Student: The target is a Myxococcus ATP-hydrolyzing DNA topoisomerase, possibly just one domain of it: MDQEFTPDDLRRMIRRRPGMYVGNRDEFGLSMFLEHLLVLGFNAGRLGRVRNISVDLLADGACRLSLDGSPWPLPPWTAPLASLESWLTVDAFVSKSVIVPDVLGIPSGIHCRDSEVCLGAINVLSSRFDVVAWSKGQTWRRRYREGGAEEDVLPLSTGDVSESGLCITATPDASLFESPGRFSWDGLHERVHALSAFHAGVSWTLRDEASGTEARFFREHGLADLCTELAGDSLIQEPWTFEGQVEDVRLQVALGWRYRLSPGLSSWVNLQRCRVGGPHHRGFLVGMRRAFVSRLRHLGRERDAQTFSDGALLEHLTGVLDLRIAPDVLGNPHKQVFAPPEVEAPVARLAEDWMTRALTGDPKLEATLFRFAGCEPAGGNGR

The starting binder is this miniprotein: MTKEEDDKEWLDLLIRHYRNFLRNIKDNMEKHKGSEEKMKILKDKRRRRLAWFKRMFPKFFEEVQ

Folding the sequences together gives this model.
């Protein structure tokens, strides 16, 4: 019995327990299958390598990701296969050389997965995985079946060619997924509606071939545009925005203040929704309270600082908290995602510092927000 | 094949996968021990990959470690 662990062994592992890699073999599993392709497009856009992302749900049950740029650094293109193979297959995961270039430059923490395994696992779980890549006048084509490369079969190629690009067509292996085994248009639409906001200036086009339905998302201002959409017609002014980092904790925020009562602070960790909030949500609220109370005391309004109601203030807030942390501190990606308790204090510090500057820089809005929080100047004396 | 036989084969593959990683990371650390930059990369990859194993296969680590 051979003691070495081979790429074939890893492919067998993945195919015997698909749920370990996509969470389940049902509709959720198919959504996670698709998620790995969406995150590839997202990261290519975030790194400035792609401006247009297309996602097609094909009538035969495949999905297709199309990018108008290469997600890879292109030199040397004389060996693009070696770099592409390390990214598209699980072979690099079992390689004796563990110093494999991070082709996408993805920092730990964007998603809770090692990129080497996530996309390679999707390839293994596909009955068809066709790749067309092009750059600097060269076109590279490869077809995979169950994670193994096939010879002499060209993948489908589109006629619309940018200077560089990538097209991946993948069909989930029907033998590994429960019936009916179809991607959800509503699931895709809902996911990209959010995902398109987490990095500004990338165009997403979604198509469902069977129904002919299309959707397009472009958020010139990222989270601010999503925040404006969520706030609706009662937004007092353009959203406050923030991006900052302390240690390995990176936070991006958009806050829309409203005259109407509409509490809604949406919390996210590594692009995943935290529906019950968690430590970064609490940290943000703690930091915000500290900033407002400290500001009231600085203005000599000690009585107002004692009556400050963060609950009343929050009823006027719509916002998005986008926390990015290292993925090795997250739980199983197929369970509800929670930020670890250790992020609460750093997030509170970031929030307090930012909110103090935002309040100081906008006295008119500051006065309105103090009023929302129940901190009106005493009017009884008139004198 | 029974569920128990299948689970045992799966566990064998998992053990071999884990051992392969440990062997490869150890060999690379010895090979590159003179490079501070490469050792930082290797230590970071070891940490991330061990966390991945613990995150994906928690019962395995409860029984082995």
């Amino acid at each position: 019995m051979d003691q070495e662990f081979t790429p074939d062994d890893l492919r067998r592992m993945i195919r015997r327990r698909p749920g370990m890699y996509v969470g389940n073999r049902d509709e959720f599993g198919l959504s996670m299958f698709l998620e790995h392709l969406l995150v590839l497009g997202f990261n290519a856009g975030r790194l400035g390598r792609v401006r247009n992302i297309s996602v097609d749900l094909l009538a035969d049950g495949a999905c297709r990701l199309s990018l108008d740029g290469s997600p890879w650094p292109l030199p040397p293109w004389t060996a693009p296969l070696a770099s592409l193979e390390s990214w598209l297959t699980v072979d690099a995961f079992v390689s004796k050389s563990v110093i494999v270039p991070d082709v996408l430059g993805i920092p730990s923490g964007i998603h809770c997965r090692d990129s080497e395994v996530c996309l390679g696992a999707i390839n293994v779980l596909s009955s068809r995985f066709d790749v067309v890549a092009w750059s600097k006048g060269q076109t590279w084509r490869r077809r995979y079946r169950e994670g193994g490369a096939e010879e002499d079969v060209l993948p489908l190629s589109t006629g619309d060619v940018s200077e560089s690009g990538l097209c991946i067509t993948a069909t989930p292996d029907a033998s590994l997924f429960e019936s009916p085994g179809r991607f959800s248009w509503d699931g895709l639409h809902e996911r990209v509606h959010a995902l398109s906001a987490f990095h500004a200036g990338v165009s997403w086009t979604l198509r469902d071939e069977a129904s002919g339905t299309e959707a397009r998302f472009f958020r010139e201002h990222g989270l601010a545009d999503l925040c404006t959409e969520l706030a609706g017609d009662s937004l007092i002014q353009e959203p406050w925005t923030f991006e900052g980092q302390v240690e390995d904790v990176r936070l991006q925020v958009a806050l829309g203040w409203r005259y109407r009562l509409s509490p809604g602070l949406s919390s996210w960790v590594n692009l995943q929704r935290c529906r019950v909030g968690g430590p970064h949500h609490r940290g943000f609220l703690v930091g915000m309270r500290r900033a407002f109370v400290s500001r009231l005391r600085h203005l000599g309004r000690e009585r107002d600082a004692q009556t400050f109601s963060d609950g009343a203030l929050l009823e006027h807030l719509t916002g998005v908290l986008d926390l990015r942390i290292a993925p090795d501190v997250l739980g199983n990606p197929h369970k509800q995602v929670f930020a670890p308790p250790e992020v609460e204090a750093p997030v509170a510090r970031l929030a307090e510092d930012w909110m103090t500057r935002a309040l100081t820089g906008d006295p008119k809005l500051e006065a309105t927000l103090f009023r929302f929080a129940g901190c009106e100047p005493a009017g009884g004396n008139g004198r | 094949m029974t569920k128990e036989e299948d689970d045992k084969e799966w566990l064998d593959l998992l053990i071999r996968h884990y051992r392969n990683f440990l062997r490869n990371i150890k060999d690379n650390m010895e090979k590159h021990k003179g490079s501070e930059e490469k050792m930082k990369i290797l230590k970071d990859k070891r940490r991330r990959r061990l966390a991945w194993f613990k995150r994906m296969f928690p019962k395995f680590f409860e029984e082995v470690q």

Where do they meet?

Tutor: The binder's first helix runs past target Arg16 and Arg17, across a hydrophobic patch including Phe5, Met13, Met20 and Phe93, to the loop bearing Val98 and Ile99. Its second helix faces target Glu116 and the region around Asp328. All structures and outcomes here are computed, with no experimental confirmation.

Student: With the starting design as the reference, would R47A/W52V/R55W, in the second helix, help or hurt the interaction?

Tutor: Neither, really, in the prediction, so the reference stays. Ala47 loses the salt bridge to target Asp328, and Val52 meets Ser115 where tryptophan touched Tyr21, Phe93 and Val117. Trp55 trades a hydrogen bond to the target backbone for contact with Asn332 and Lys335. Binder His17 and Tyr18 gain hydrogen bonds to target Glu116, perhaps offsetting the losses.

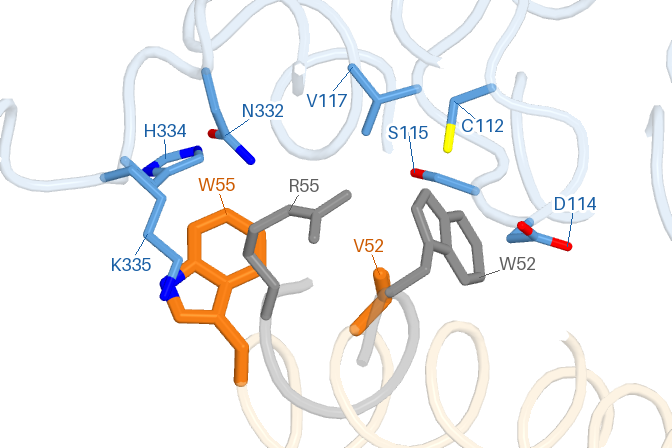
R55W and W52V near target Ser115, Val117, Asn332 and Lys335, with old side chains gray, new ones orange and target residues blue. In every panel, a dashed line is a polar contact in that particular model; the description keeps to bonds found in a majority of the models.

Student: Is N20L, in the first helix, harmful or helpful to the complex?

Tutor: Harmful, by prediction. Leucine keeps asparagine's contact with target Phe5 and adds Val94, but binder Arg16 and Arg55 lose hydrogen bonds to the target backbone, and Arg49 its salt bridge to Glu116. The added hydrophobic contact apparently fails to compensate.

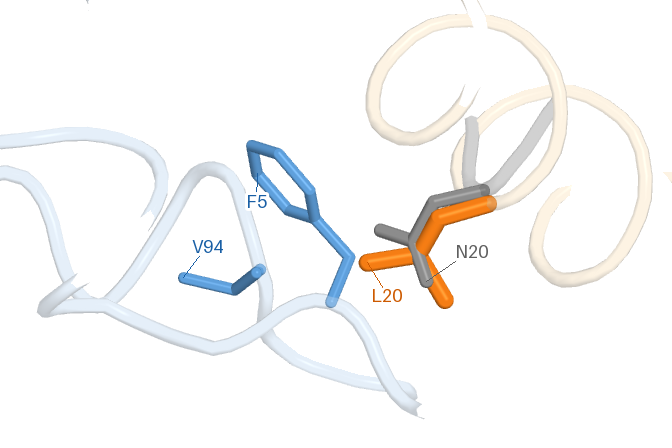
N20L beside target Phe5 and Val94.

Student: Can R16W be regarded as beneficial for engaging the target?

Tutor: No, it is predicted to be strongly detrimental. Binder Arg16 lies against target Phe5, hydrogen-bonds to the Glu4 backbone and pairs with Asp9. Tryptophan touches Phe5 and Val94 and bonds to the Gln3 backbone, but the binder adopts a different pose. The bulky ring may not fit the original arrangement.

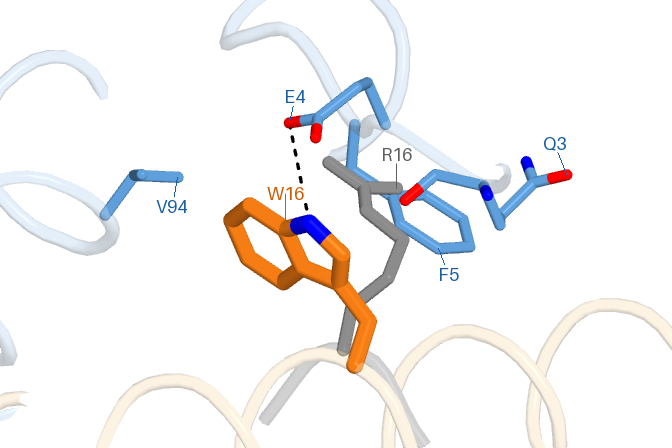
R16W near target Gln3, Glu4, Phe5 and Val94, with the old binder laid onto the new pose.

Student: Compare R55N with the reference: which binds more tightly?

Tutor: The R55N variant is predicted to, and it becomes the reference. Arginine hydrogen-bonds to the backbone of target Pro327 and contacts Gly331 and Pro333, whereas asparagine only grazes Gly331 and Asn332. Elsewhere, binder Tyr18 gains a hydrogen bond to target Glu116, and Trp10 reaches target Arg16. Perhaps the shorter side chain lets the rest of the binder settle better.

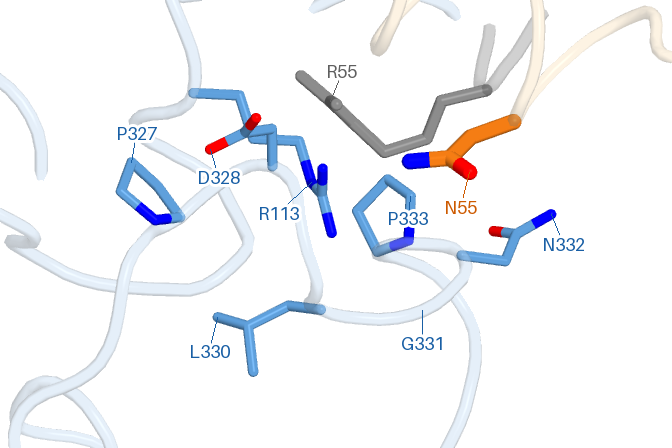
R55N beside target Pro327, Gly331, Asn332 and Pro333.

Student: Would W10Q/H17V/R49V help or hurt?

Tutor: Hurt, and badly, the prediction says. Binder Trp10 spreads over target Met13, Arg16, Arg17 and Met20, while glutamine reaches only Met13 and Arg17. Val17 loses histidine's contact with target Leu10, Val49 gives up both Phe93 and the Glu116 salt bridge, and the pose shifts. Smaller side chains probably leave the hydrophobic patch poorly covered, though no single mutation can be blamed.

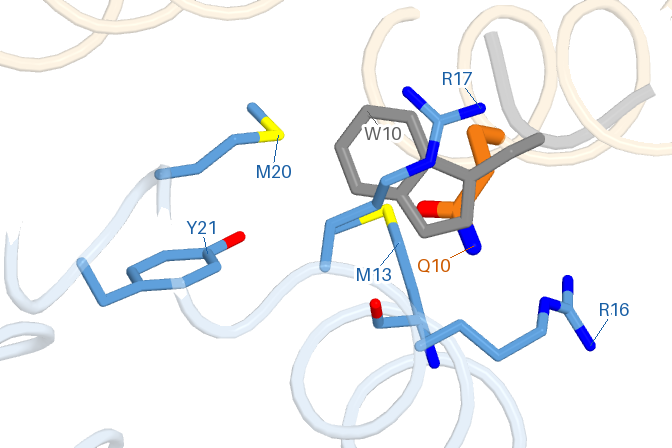
W10Q against target Met13, Arg16, Arg17 and Met20.

Student: Is D6K/L14H/F21V, all in the first helix, harmful or helpful?

Tutor: It is modelled as very harmful. Binder Asp6 forms salt bridges with target Arg16 and Arg17, and lysine holds no lasting contact there. His14 still touches target Met13, and Val21, like phenylalanine, just brushes Phe93. Placing a positive charge near arginines is a plausible cause, but it is not tested alone.

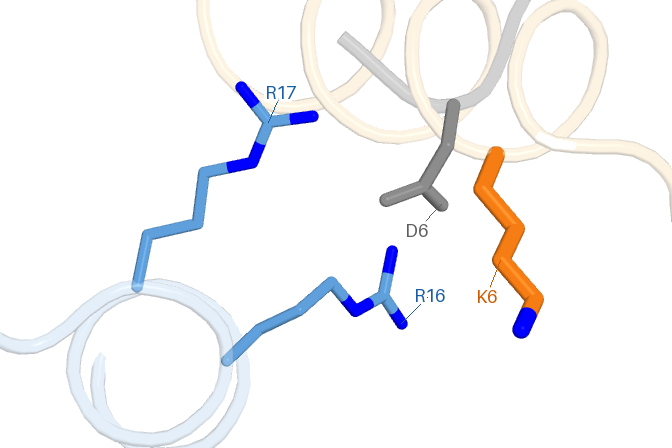
D6K near target Arg16 and Arg17.

Student: Can D6T/I25V/R48P be considered beneficial?

Tutor: No, the computed effect is detrimental. Thr6 loses those same salt bridges, Val25 hardly reaches target Val98, and Pro48 drops arginine's salt bridge to target Asp114. Proline also tends to disrupt helices, so several things could contribute to the accompanying shift in pose.

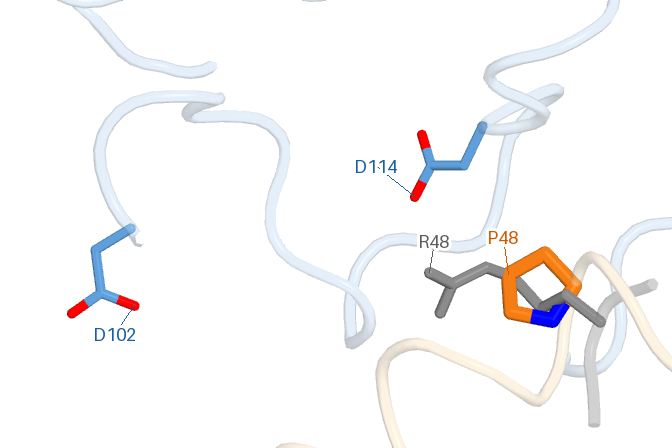
R48P near target Asp102 and Asp114.

Student: Which binds more tightly, N55W or the reference?

Tutor: The reference is expected to. Tryptophan makes far more local contact than asparagine, touching target His111 and the stretch from Leu330 to Pro333, with hydrogen bonds to that backbone. Yet binder His17 leaves target Phe93, and Tyr18 leaves Glu116. Bulk here seems to come at the first helix's expense.

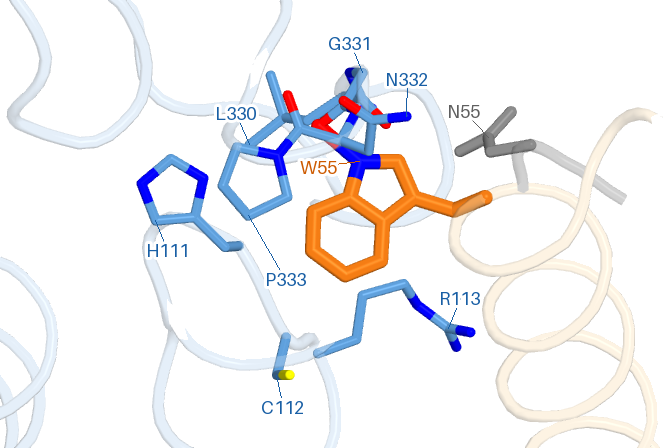
N55W against target His111 and Leu330 through Pro333.

Student: Would R48K help or hurt?

Tutor: The prediction is that it hurts. Arginine pairs with target Asp114, but lysine finds no steady partner despite carrying the same charge, and the bond from binder Tyr18 to target Glu116 disappears. Arginine's longer reach and broad guanidinium group may matter here.

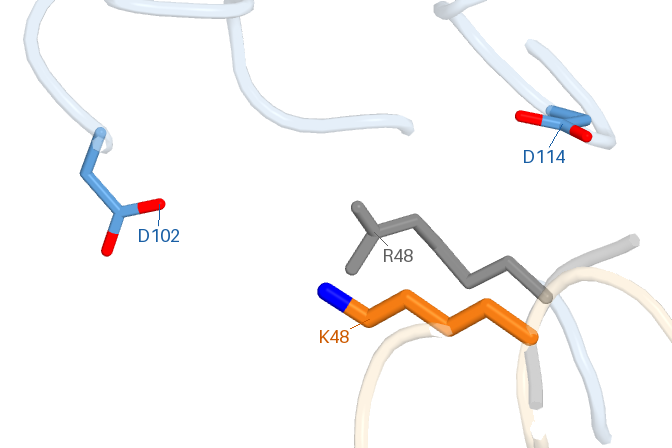
R48K near target Asp102 and Asp114.

Student: Is R16P harmful or helpful?

Tutor: Severely harmful, as modelled. Proline touches target Phe5 just as arginine does, but binder Trp10 loses its hydrogen bond to the Met13 backbone, and Tyr18 loses Glu116. Lacking a backbone NH, proline likely distorts the helix that carries both.

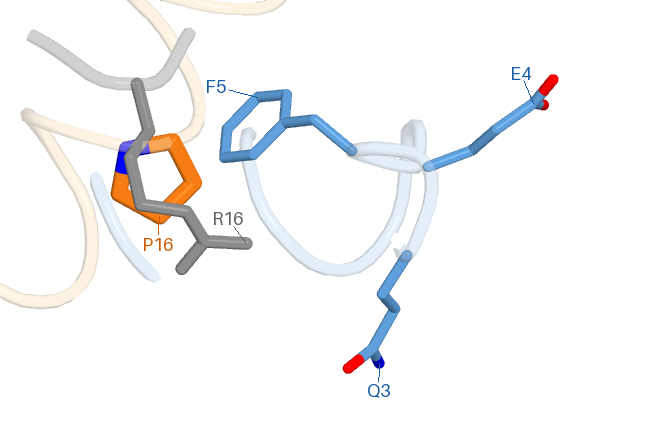
R16P beside target Gln3, Glu4 and Phe5.

Student: Can R16Q/N24Q/F57L be regarded as beneficial?

Tutor: No, it is predicted to be inconsequential, and the reference stands. Gln16 maintains contact with target Phe5. Gln24 stays against Lys96 without asparagine's hydrogen bond to the Ser95 backbone, and Leu57 lets go of Met20. In this combination, binder position 16 manages without a charge, which suggests that tryptophan and proline suffer from their shapes.

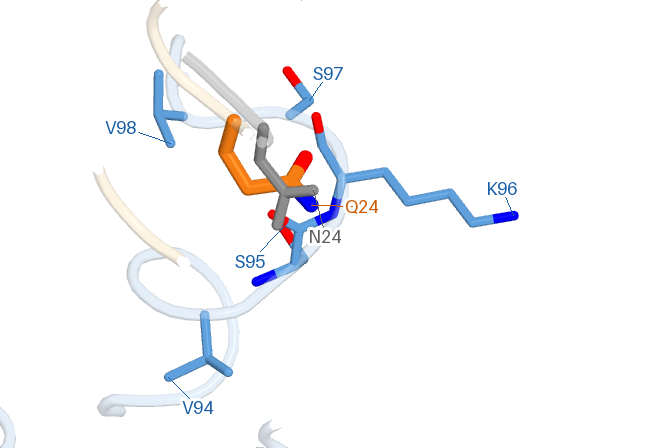
N24Q beside target Ser95 and Lys96.

Student: Compare E9F/F21Y/I41A with the reference: which binds more tightly?

Tutor: The reference, by a wide predicted margin. Binder Phe9 leans on target Arg16 but cannot form glutamate's salt bridge, and Ala41 no longer reaches Ile99. Tyr21, where phenylalanine skimmed Phe93, hydrogen-bonds to target Glu116, while Tyr18 loses that partner. The new bond may simply displace an existing one, leaving the other losses unpaid.

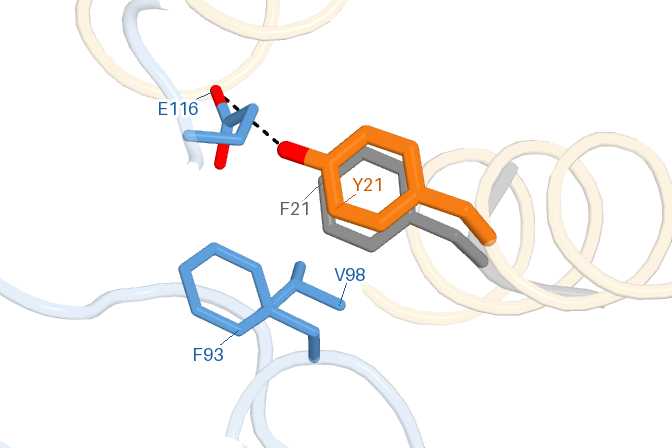
F21Y near target Phe93 and Glu116.

Student: Would N55F help or hurt?

Tutor: It is computed to hurt. Phenylalanine rests against target Val329 and Asn332, more contact than asparagine makes. As with tryptophan, though, binder His17 and Tyr18 lose target Phe93 and Glu116, respectively. That strengthens the inference that a large ring here unsettles the other helix.

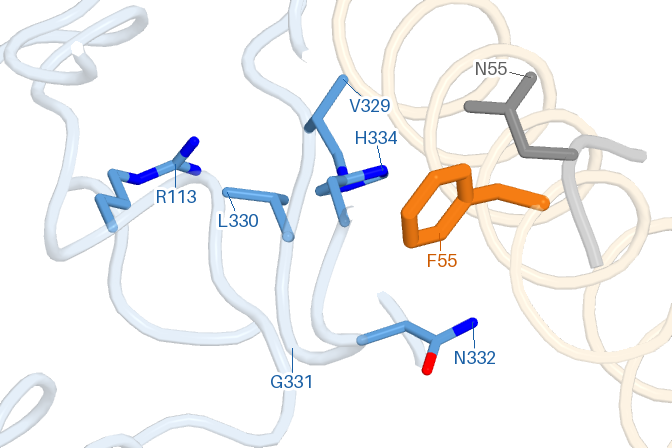
N55F beside target Val329 and Asn332.

Student: Is E9D/L13N/K38L harmful or helpful?

Tutor: Helpful, according to the prediction, and it becomes the reference. Each position keeps its partner: binder Asp9 pairs with target Arg16, Asn13 touches Met13, and Leu38 touches Ile99. Binder Asn55 also gains a hydrogen bond to the backbone of target Leu330. Leucine may suit the nonpolar Ile99 better than lysine does, but the contacts do not reveal which mutation is responsible.

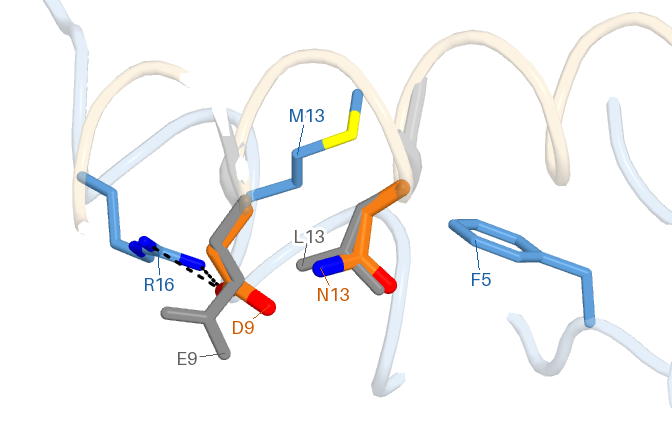
L13N and E9D near target Phe5, Met13 and Arg16.

Student: Can N20S/W52Y/N55R be considered beneficial?

Tutor: No, the modelled effect is strongly detrimental. Ser20 scarcely reaches target Phe5, and Tyr52 meets Arg113 where tryptophan covered Met20 and Glu116. Arg55 keeps the bond to the Leu330 backbone and adds one to Asp328, but binder Arg48 loses its salt bridge, which in this reference is to target Asp102. The result fits the earlier preference for Asn55, though poorer coverage of Phe5 and Met20 could also contribute.

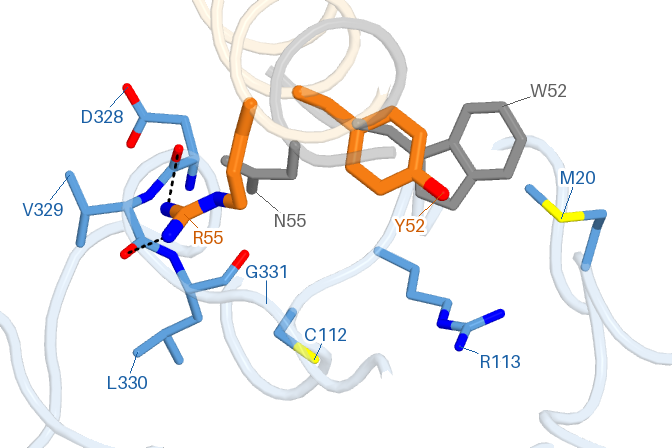
N55R and W52Y near target Met20, Arg113, Asp328 and Leu330.

Student: Between N13L/N28Q/H32Y and the reference, which binds more tightly?

Tutor: The prediction favors the reference. Leu13 adds target Asp9 and Arg12 to its Met13 contact. Gln28 keeps the hydrogen bond to the Lys96 backbone and trades Ile99 contact for a bond to Val98, while Tyr32 stays on Ile99 as histidine does. Farther off, binder Trp52 leaves target Met20 and Asn55 loses its Leu330 bond, which may outweigh the local gains.

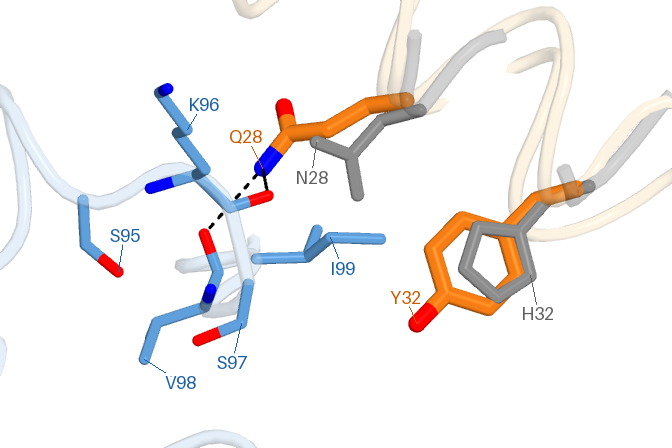
N28Q and H32Y along target Lys96, Val98 and Ile99.

Student: Which design comes out best overall?

Tutor: The one carrying R55N and E9D/L13N/K38L. It has a confidently modelled interface and is predicted to bind better than the start: MTKEEDDKDWLDNLIRHYRNFLRNIKDNMEKHKGSEELMKILKDKRRRRLAWFKNMFPKFFEEVQ

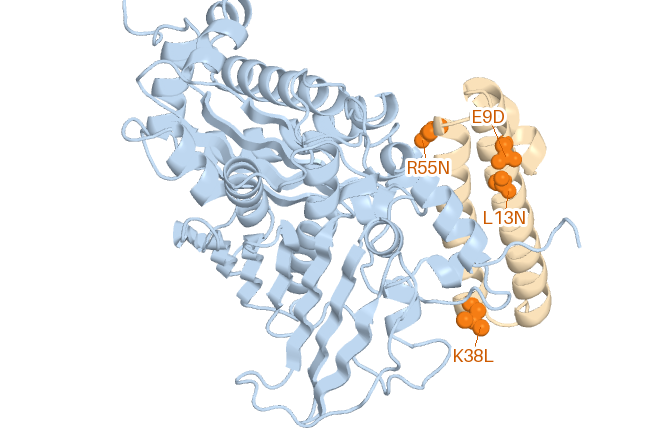
The final complex, with the target pale blue, the binder pale orange and the side chains that differ from the start as orange spheres.

Student: So what does this target want from a binder?

Tutor: The predictions favor acidic residues at binder positions 6, 7 and 9, facing target Arg16 and Arg17, and broad coverage of the hydrophobic patch by Trp10, His17, Arg49 and Trp52. Nonpolar side chains at 25, 38, 41 and 42 line the target loop from Val98 to Pro101. Much of this rests on contacts and combined mutations, so individual contributions are uncertain. Binder Tyr18's bond to target Glu116 also looks worth preserving, since many poorer variants lose it.

Single mutations give firmer guidance, favoring the small, polar asparagine at binder position 55, asparagine over leucine at 20, and arginine over lysine at 48, facing the target's aspartates. The predictions argue against aromatic rings at 55, tryptophan or proline at 16, and extra local contact that costs the binder its hold elsewhere.